# Tuning a nanobody against bacterial methionyl-tRNA formyltransferase

The target is bacterial methionyl-tRNA formyltransferase: MGSIIIATSQPRNRYLASTISERLASDVRLITRKEELSKELLRELCPDWIFLPHWSYIVPPEIYENFRTVVFHMTDLPFGRGGSPLQNLIVRGFETTQLSAIQCQEGLDTGPIYLKEPLELSGSAEDILRRAARIIEEMIVRIVRESPVPVPQEGEIVEFRRRKPEDSELTGATFPDLKSVYNFIRMLDGEGYPPAFLRLGSFRMEFGNAEMQEGEIRASVRIRRDD

The starting nanobody, numbered sequentially along its chain: QVQLVESGGGLVQAGGSLRLSCVVSGSDFDKSVMGWYRQAPGKQRELVAAISSSGFTYYVDSVKGRFTISKDNAKKTVYLQMNSLKPEDTADYFCNLRSWRSLGEQVWGQGTQVTVSS

Computed backbone of the complex, before any changes:
């Protein structure tokens, strides 16, 4: 029986704390705010593992240099280091990827790899992120049970650019086919992502729930004042 | 009810070694985080090393590579092996037991003095 911290900025991942506690018969502490993950707390708790599924904050060196600190990234590292991995994969036409669990270290997504698991990129961003949470759950259980030694990344490094909210505007993108339009809408259709949009005067049309069949896309539209 | 008794302190020359022991009674030793702290005269008590219930270890930078924390669950004892001692290691050394589930539930020993002479 070990002691585990799960730190996540995304509500969809909070269930991991109770599920992991039960599956591993372990003391698990959930952290959801930046200030809760402090060097003082960690020195007092001395956790066996710190898992950071979709943690939005920089982990300081005193934490990752002294504790086994695992982050999760939705690419086949070292391919796809950097921000917005989901969107960068979908615009490149990927239908599957690897979800990589790595030791946090200096540099963006550079740490040695504990595990990689395949992740299907079908459905909306929300569908994909829920699927990823289930895979992360299994990865955590396996890492704790097997205590694998992480292995340095090898291969060609490819870095992704982080997307900005204005990148969600449909008129700013190039669409060679109807599938690329579908991919653009669905990759932004999830909690926390600025949705795909078009301008309509002082209003914007935000798209979601895209379905593609028989040469057309059907989607819902929300119209609201442009910020 | 829970008691922590430290031993093994003393006077030692710089470069020397000491092994501290802390015997725990009246607790769930196997489920606790154990730590060694030290306090030099006029200074605040500071963490030196900690060991988790499963045996994972943490050290502050000033002692890494010189000190080793370990435990024996059967004897309910935690140890601090101190090698390459320096005069700045001179302090009272305290054993600490802490519950993972509550940060306010901790127990201290009475301490053992370590003096490192040059």
């Amino acid at each position: 029986m070990g002691s585990i911290i799960i730190a996540t900025s995304q509500p969809r991942n909070r269930y991991l704390a109770s599920t992991i506690s039960e599956r591993l018969a372990s003391d698990v502490r959930l952290i959801t705010r930046k200030e809760e993950l402090s060097k003082e707390l960690l020195r007092e708790l001395c956790p066996d593992w710190i898992f950071l599924p979709h943690w939005s904050y920089i982990v300081p060196p005193e934490i990752y240099e002294n504790f086994r600190t695992v982050v999760f990234h939705m690419t086949d590292l070292p391919f796809g280091r950097g921000g917005s991995p989901l969107q960068n994969l979908i615009v490149r036409g990927f239908e599957t990827t690897q979800l990589s669990a790595i030791q946090c270290q200096e540099g963006l997504d550079t740490g040695p790899i504990y595990l990689k698991e395949p992740l299907e990129l079908s459905g909306s961003a929300e569908d994909i992120l829920r699927r990823a949470a289930r895979i992360i759950e299994e990865m955590i259980v396996r890492i704790v049970r097997e205590s694998p030694v992480p292995v340095p990344q090898e291969g060609e490094i490819v870095e992704f650019r982080r997307r900005k909210p204005e990148d969600s505007e449909l008129t700013g993108a190039t669409f060679p086919d109807l599938k690329s339009v579908y991919n653009f809408i669905r990759m932004l259709d999830g909690e926390g992502y600025p949705p795909a949009f078009l301008r309509l005067g002082s209003f914007r049309m935000e798209f979601g729930n895209a379905e593609m069949q028989e040469g057309e896309i059907r989607a819902s539209v929300r119209i609201r004042r442009d910020d | 009810q829970v008691q922590l008794v430290e031993s093994g302190g003393g006077l030692v020359q710089a470069g020397g070694s000491l092994r501290l022991s802390c015997v725990v009674s009246g607790s769930d030793f196997d489920k606790s985080v154990m730590g060694w702290y030290r306090q030099a005269p006029g200074k605040q008590r500071e963490l030196v090393a900690a060991i988790s219930s499963s045996g994972f270890t943490y050290y502050v930078d000033s002692v890494k590579g010189r000190f080793t924390i370990s435990k024996d669950n059967a004897k309910k004892t935690v140890y601090l092996q101190m090698n390459s001692l320096k005069p700045e290691d001179t302090a009272d050394y305290f054993c600490n037991l802490r519950s993972w589930r509550s940060l306010g539930e901790q127990v201290w020993g009475q301490g053992t003095q370590v003096t490192v002479s040059s």

Binding has not been measured, so every structure and outcome here is a computed prediction.

## 1. V to L at position 33

Changing V to L at position 33, in CDR1, is predicted to diminish binding sharply. The binder's V33 only grazes target residues E44, L45 and C46, yet with leucine no reliable complex emerges. Those light contacts do not explain so large a loss, though there may be too little room for a longer side chain. V33 stays.

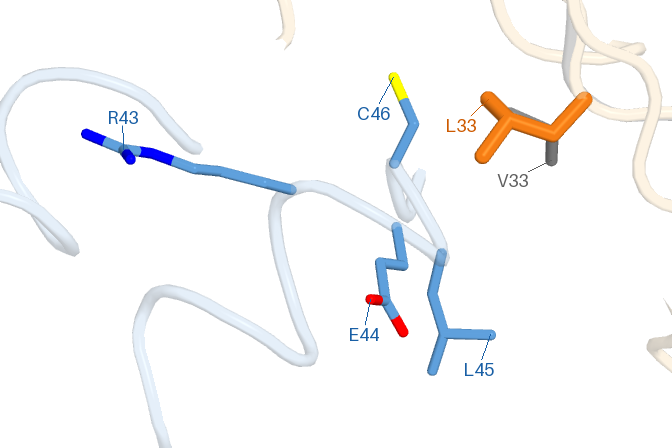
V to L at position 33, overlaid on the earlier pose, with the old side chain gray, the new one orange and target residues R43, E44, L45 and C46 blue. The close-ups each come from a single predicted structure, whose polar contacts are dashed; the description keeps to bonds found in a majority of the models.

## 2. Y to R at position 58

With Y to R at position 58, in CDR2, the variant scores far below the starting design. The binder's Y58 hydrogen-bonds to target R43 and lies against target R43, N66 and F67. The arginine variant cannot be placed with confidence, plausibly because it gives up the ring and brings a positive charge next to another arginine. The change is dropped.

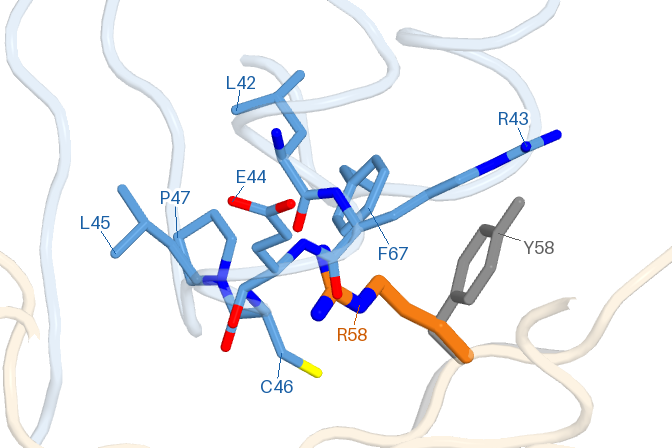
Y to R at position 58, overlaid on the earlier pose near target R43, C46 and F67.

## 3. S to G at position 52 and F to E at position 56

This variant combines S to G at position 52 with F to E at position 56, both in CDR2, and is predicted to bind much more weakly. The binder's S52 rests on target C46 and hydrogen-bonds to target D48, while its F56 covers target D48, F67 and R68.

The variant has no convincing binding mode. Glycine removes a hydroxyl, and glutamate puts an acid near the target's D48. Either could be responsible, and neither is kept.

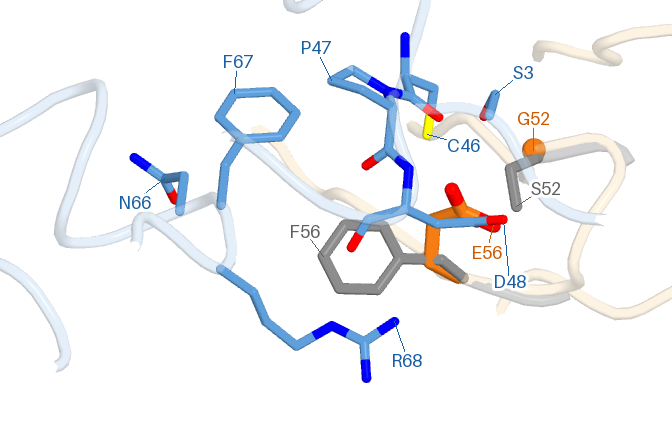
S to G at position 52 and F to E at position 56, overlaid on the earlier pose beside target C46, D48, F67 and R68.

## 4. F to N at position 56 and R to F at position 101

Pairing F to N at position 56 with R to F at position 101 gives a variant that scores far below the start. Its position on the target becomes uncertain. In the starting binder, R101 of CDR3 merely brushes target D27, whereas F56 sits against target D48, F67 and R68. Losing that ring to a small polar amide seems the likelier cause, but the pair does not isolate it. Both changes are discarded.

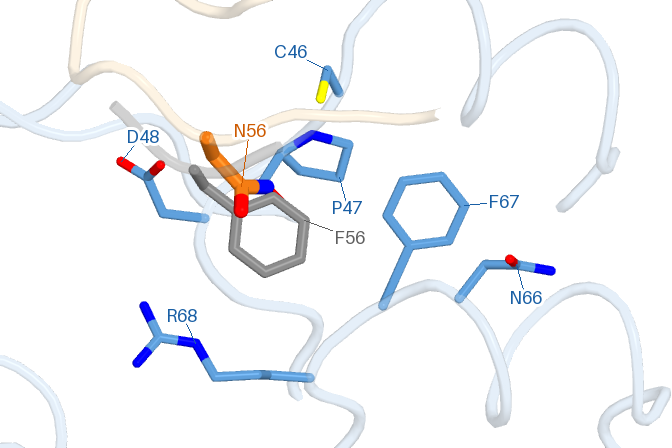
F to N at position 56, with target D48, N66, F67 and R68.

## 5. Y to D at position 58

Y to D at position 58 is predicted to diminish binding greatly. No dependable pose remains, and aspartate is probably too short to reproduce the tyrosine's contacts with target R43, N66 and F67. A negative charge might look attractive beside the target's R43, but both charges fare badly here, which suggests that the broad, neutral ring is what counts. Y58 stays.

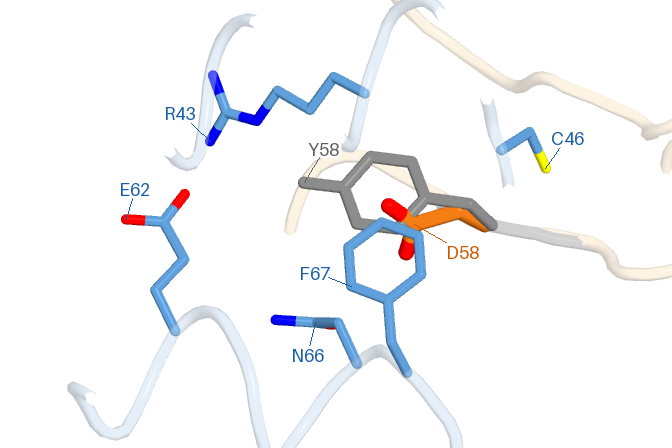
Y to D at position 58, overlaid on the earlier pose near target R43, N66 and F67.

## 6. L to I at position 103

After L to I at position 103, in CDR3, the variant scores about level with the start. Leucine skims target R29 and L45, and isoleucine settles more closely against target L45. The two side chains share their size and hydrophobic character, so the different branching apparently matters little. L103 is retained.

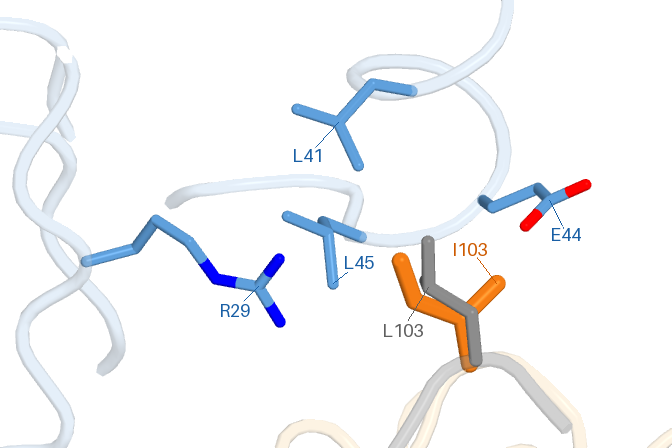
L to I at position 103, with target R29, L41, E44 and L45.

## 7. Y to L at position 59 and W to K at position 100

The nanobody is predicted to bind far more weakly with Y to L at position 59 and W to K at position 100. Its Y59, in CDR2, has only a glancing contact with target N66. Its W100, in CDR3, spreads across target S3, D27, R29, L45 and P47.

The variant yields no trustworthy complex. A thin, charged lysine is probably a poor substitute for the broad indole ring, although the change at position 59 may contribute. The starting design remains the best design so far.

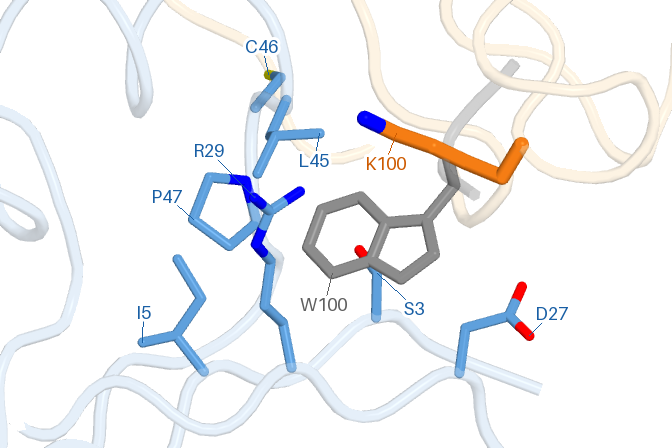
W to K at position 100, overlaid on the earlier pose among target S3, D27, R29, L45 and P47.

## 8. W to F at position 100

W to F at position 100 is predicted to boost binding. Phenylalanine keeps the contacts with target S3, D27, R29, L45 and P47, adds target V28, and makes a backbone hydrogen bond to target R29. Next door, the binder's R101 now lies against target D27.

The smaller ring may let the loop sit closer to the target's strands while still covering the nonpolar surface there. This becomes the best design so far, and F100 is carried forward.

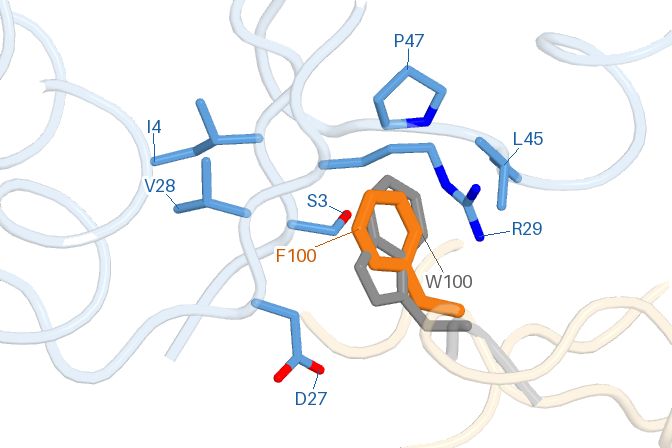
W to F at position 100, with target S3, D27, V28, R29, L45 and P47.

## 9. R to T at position 101

Predicted binding is essentially unchanged by R to T at position 101. Arginine both touches target D27 and forms a salt bridge with it, while threonine keeps only the packing. Elsewhere, binder F56 gains contact with target C46 and binder F100 with target I4, but binder L103 loses target L41 and L45. These shifts may cancel, or the salt bridge may be worth little. The change is not adopted.

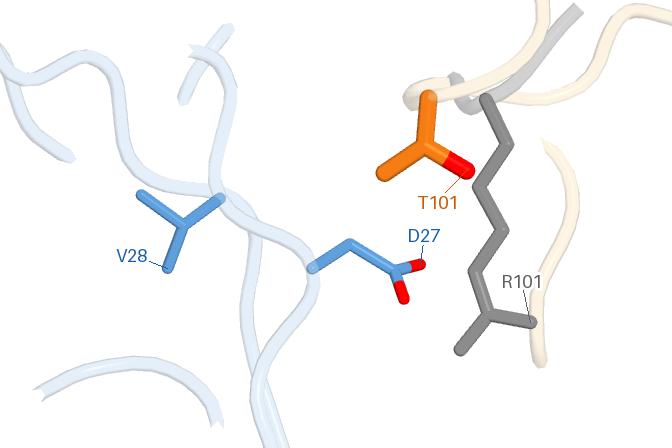
R to T at position 101, with target D27 and V28.

## 10. R to L at position 101

With R to L at position 101, the variant scores above the best design so far. Leucine gives up the salt bridge but stays against target D27 and gains a backbone hydrogen bond to target R29. The binder's F100 also reaches target I4.

Threonine brings that same I4 contact without a net benefit, so leucine's advantage may lie in how it seats the backbone. Both results suggest that the positive charge is dispensable. L101 joins F100 in the best design so far.

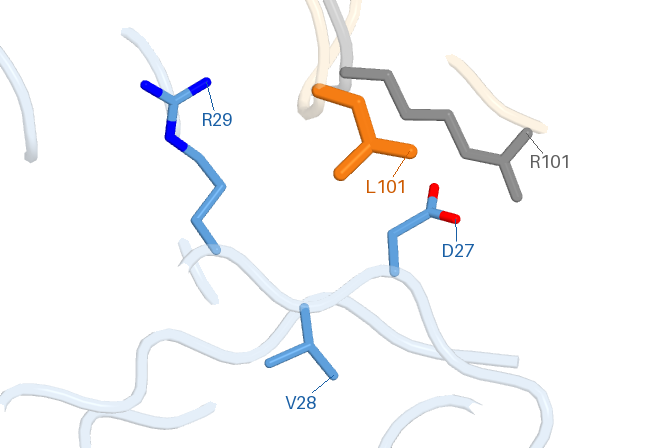
R to L at position 101, with target D27, V28 and R29.

## 11. F to E at position 100

Changing F to E at position 100 is predicted to diminish binding severely. The binder's F100 nestles among target S3, I4, D27, V28, R29, L45 and P47, and with glutamate there is no reliable pose. Burying a charge against nonpolar residues and near the target's acidic D27 probably costs more than pairing with its R29 could repay. F100 stays.

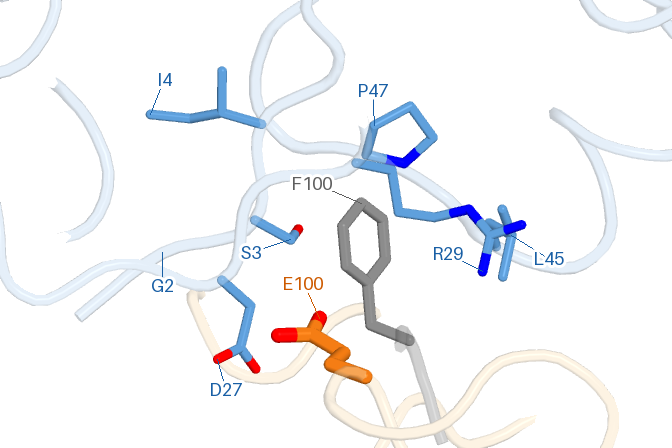
F to E at position 100, overlaid on the earlier pose among target I4, D27, R29, L45 and P47.

## 12. T to N at position 57

The variant with T to N at position 57, in CDR2, scores on a par with the best design so far. Threonine and asparagine each make only faint contact with target C46, as fits a peripheral position that accepts either small polar residue. T57 is retained.

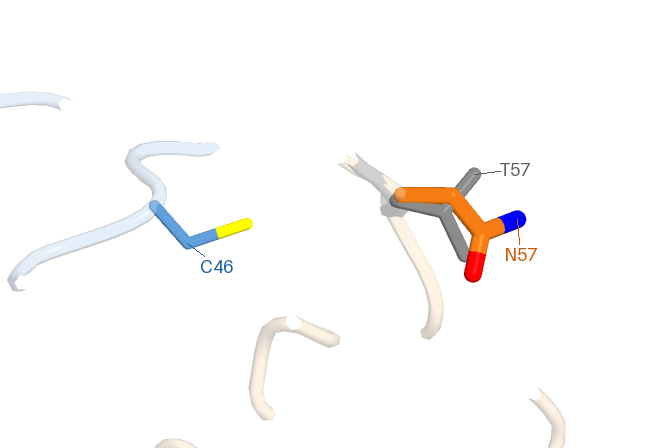
T to N at position 57, with target C46.

## 13. S to Y at position 32 and F to W at position 56

Carrying S to Y at position 32 and F to W at position 56, the nanobody is predicted to bind more tightly. Position 32, in CDR1, has no consistent target contact before or after. The binder's W56 keeps the packing against target F67 and R68, loses that against target D48, and hydrogen-bonds to the backbone of target N66. Tryptophan's ring NH offers a donor that phenylalanine lacks.

Binder S53 and R98 also gain hydrogen bonds to the backbones of target M1 and E44, respectively, while binder Y58 loses its hydrogen bond to target R43. The contacts point toward W56, but an indirect effect of Y32 cannot be excluded. Both changes are kept.

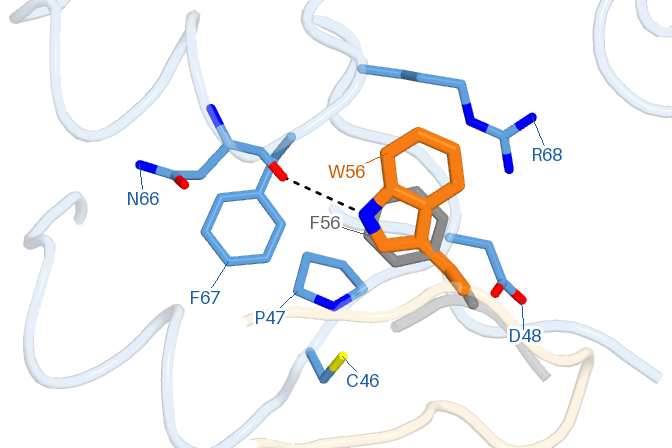
F to W at position 56, with target D48, N66, F67 and R68.

## 14. S to I at position 52 and S to H at position 54

A variant with S to I at position 52 and S to H at position 54 scores far below the best design so far. Both binder serines hydrogen-bond to target D48, and S52 also rests on target C46. With the replacements, the complex cannot be modelled confidently. Lost hydroxyls and added bulk are both plausible causes, and the two changes cannot be separated. The serines stay.

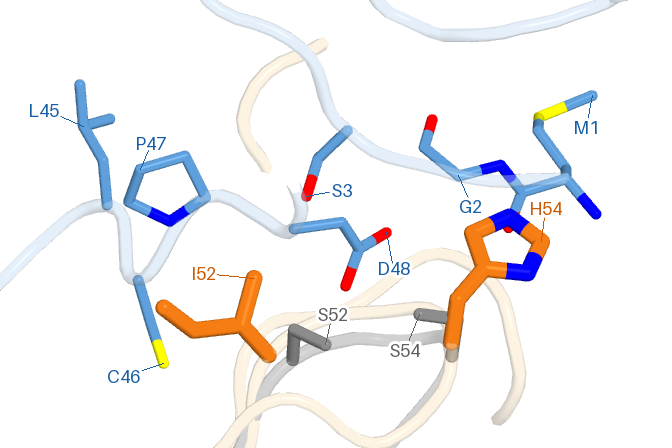
S to I at position 52 and S to H at position 54, overlaid on the earlier pose near target M1, C46 and D48.

## The best design and what the predictions favor

The best design overall is variant 13: QVQLVESGGGLVQAGGSLRLSCVVSGSDFDKYVMGWYRQAPGKQRELVAAISSSGWTYYVDSVKGRFTISKDNAKKTVYLQMNSLKPEDTADYFCNLRSFLSLGEQVWGQGTQVTVSS

It carries S to Y at position 32, F to W at position 56, W to F at position 100 and R to L at position 101. It scores far above the start, and its interface is predicted with confidence.

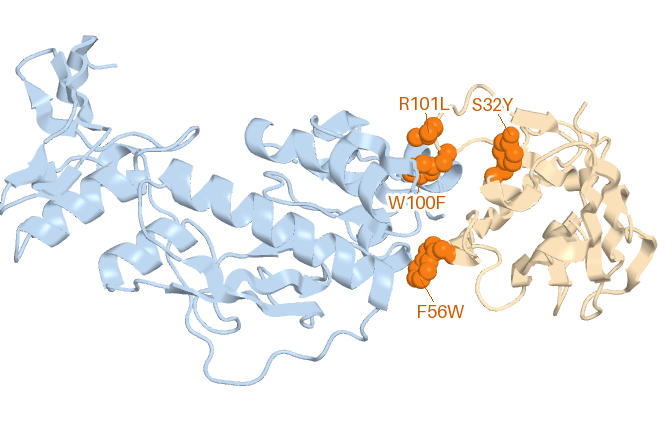
The whole final complex, with the target pale blue, the binder pale orange and the side chains that differ from the start as orange spheres.

The predictions favor aromatic side chains on two patches of this target. On the patch around target I4, D27, R29, L45 and P47, they prefer phenylalanine to tryptophan at binder position 100, with leucine beside it at 101. Around target R43, N66, F67 and R68, they favor tyrosine at binder position 58 and a ring at 56, where tryptophan does best, though it is tested only alongside binder Y32.

Polar contacts complete the modelled interface. Binder S52 and S54 hydrogen-bond to target D48. Binder Y37 and R98 engage target E44, and binder K64 engages target N66, but no variant tests those positions.

On the binder, the predictions argue against charge at position 58 or 100 and against enlarging V33 to leucine. Less certainly, since the evidence comes from paired changes, they also argue against trading the ring at 56 for a polar side chain or replacing the serines at 52 and 54.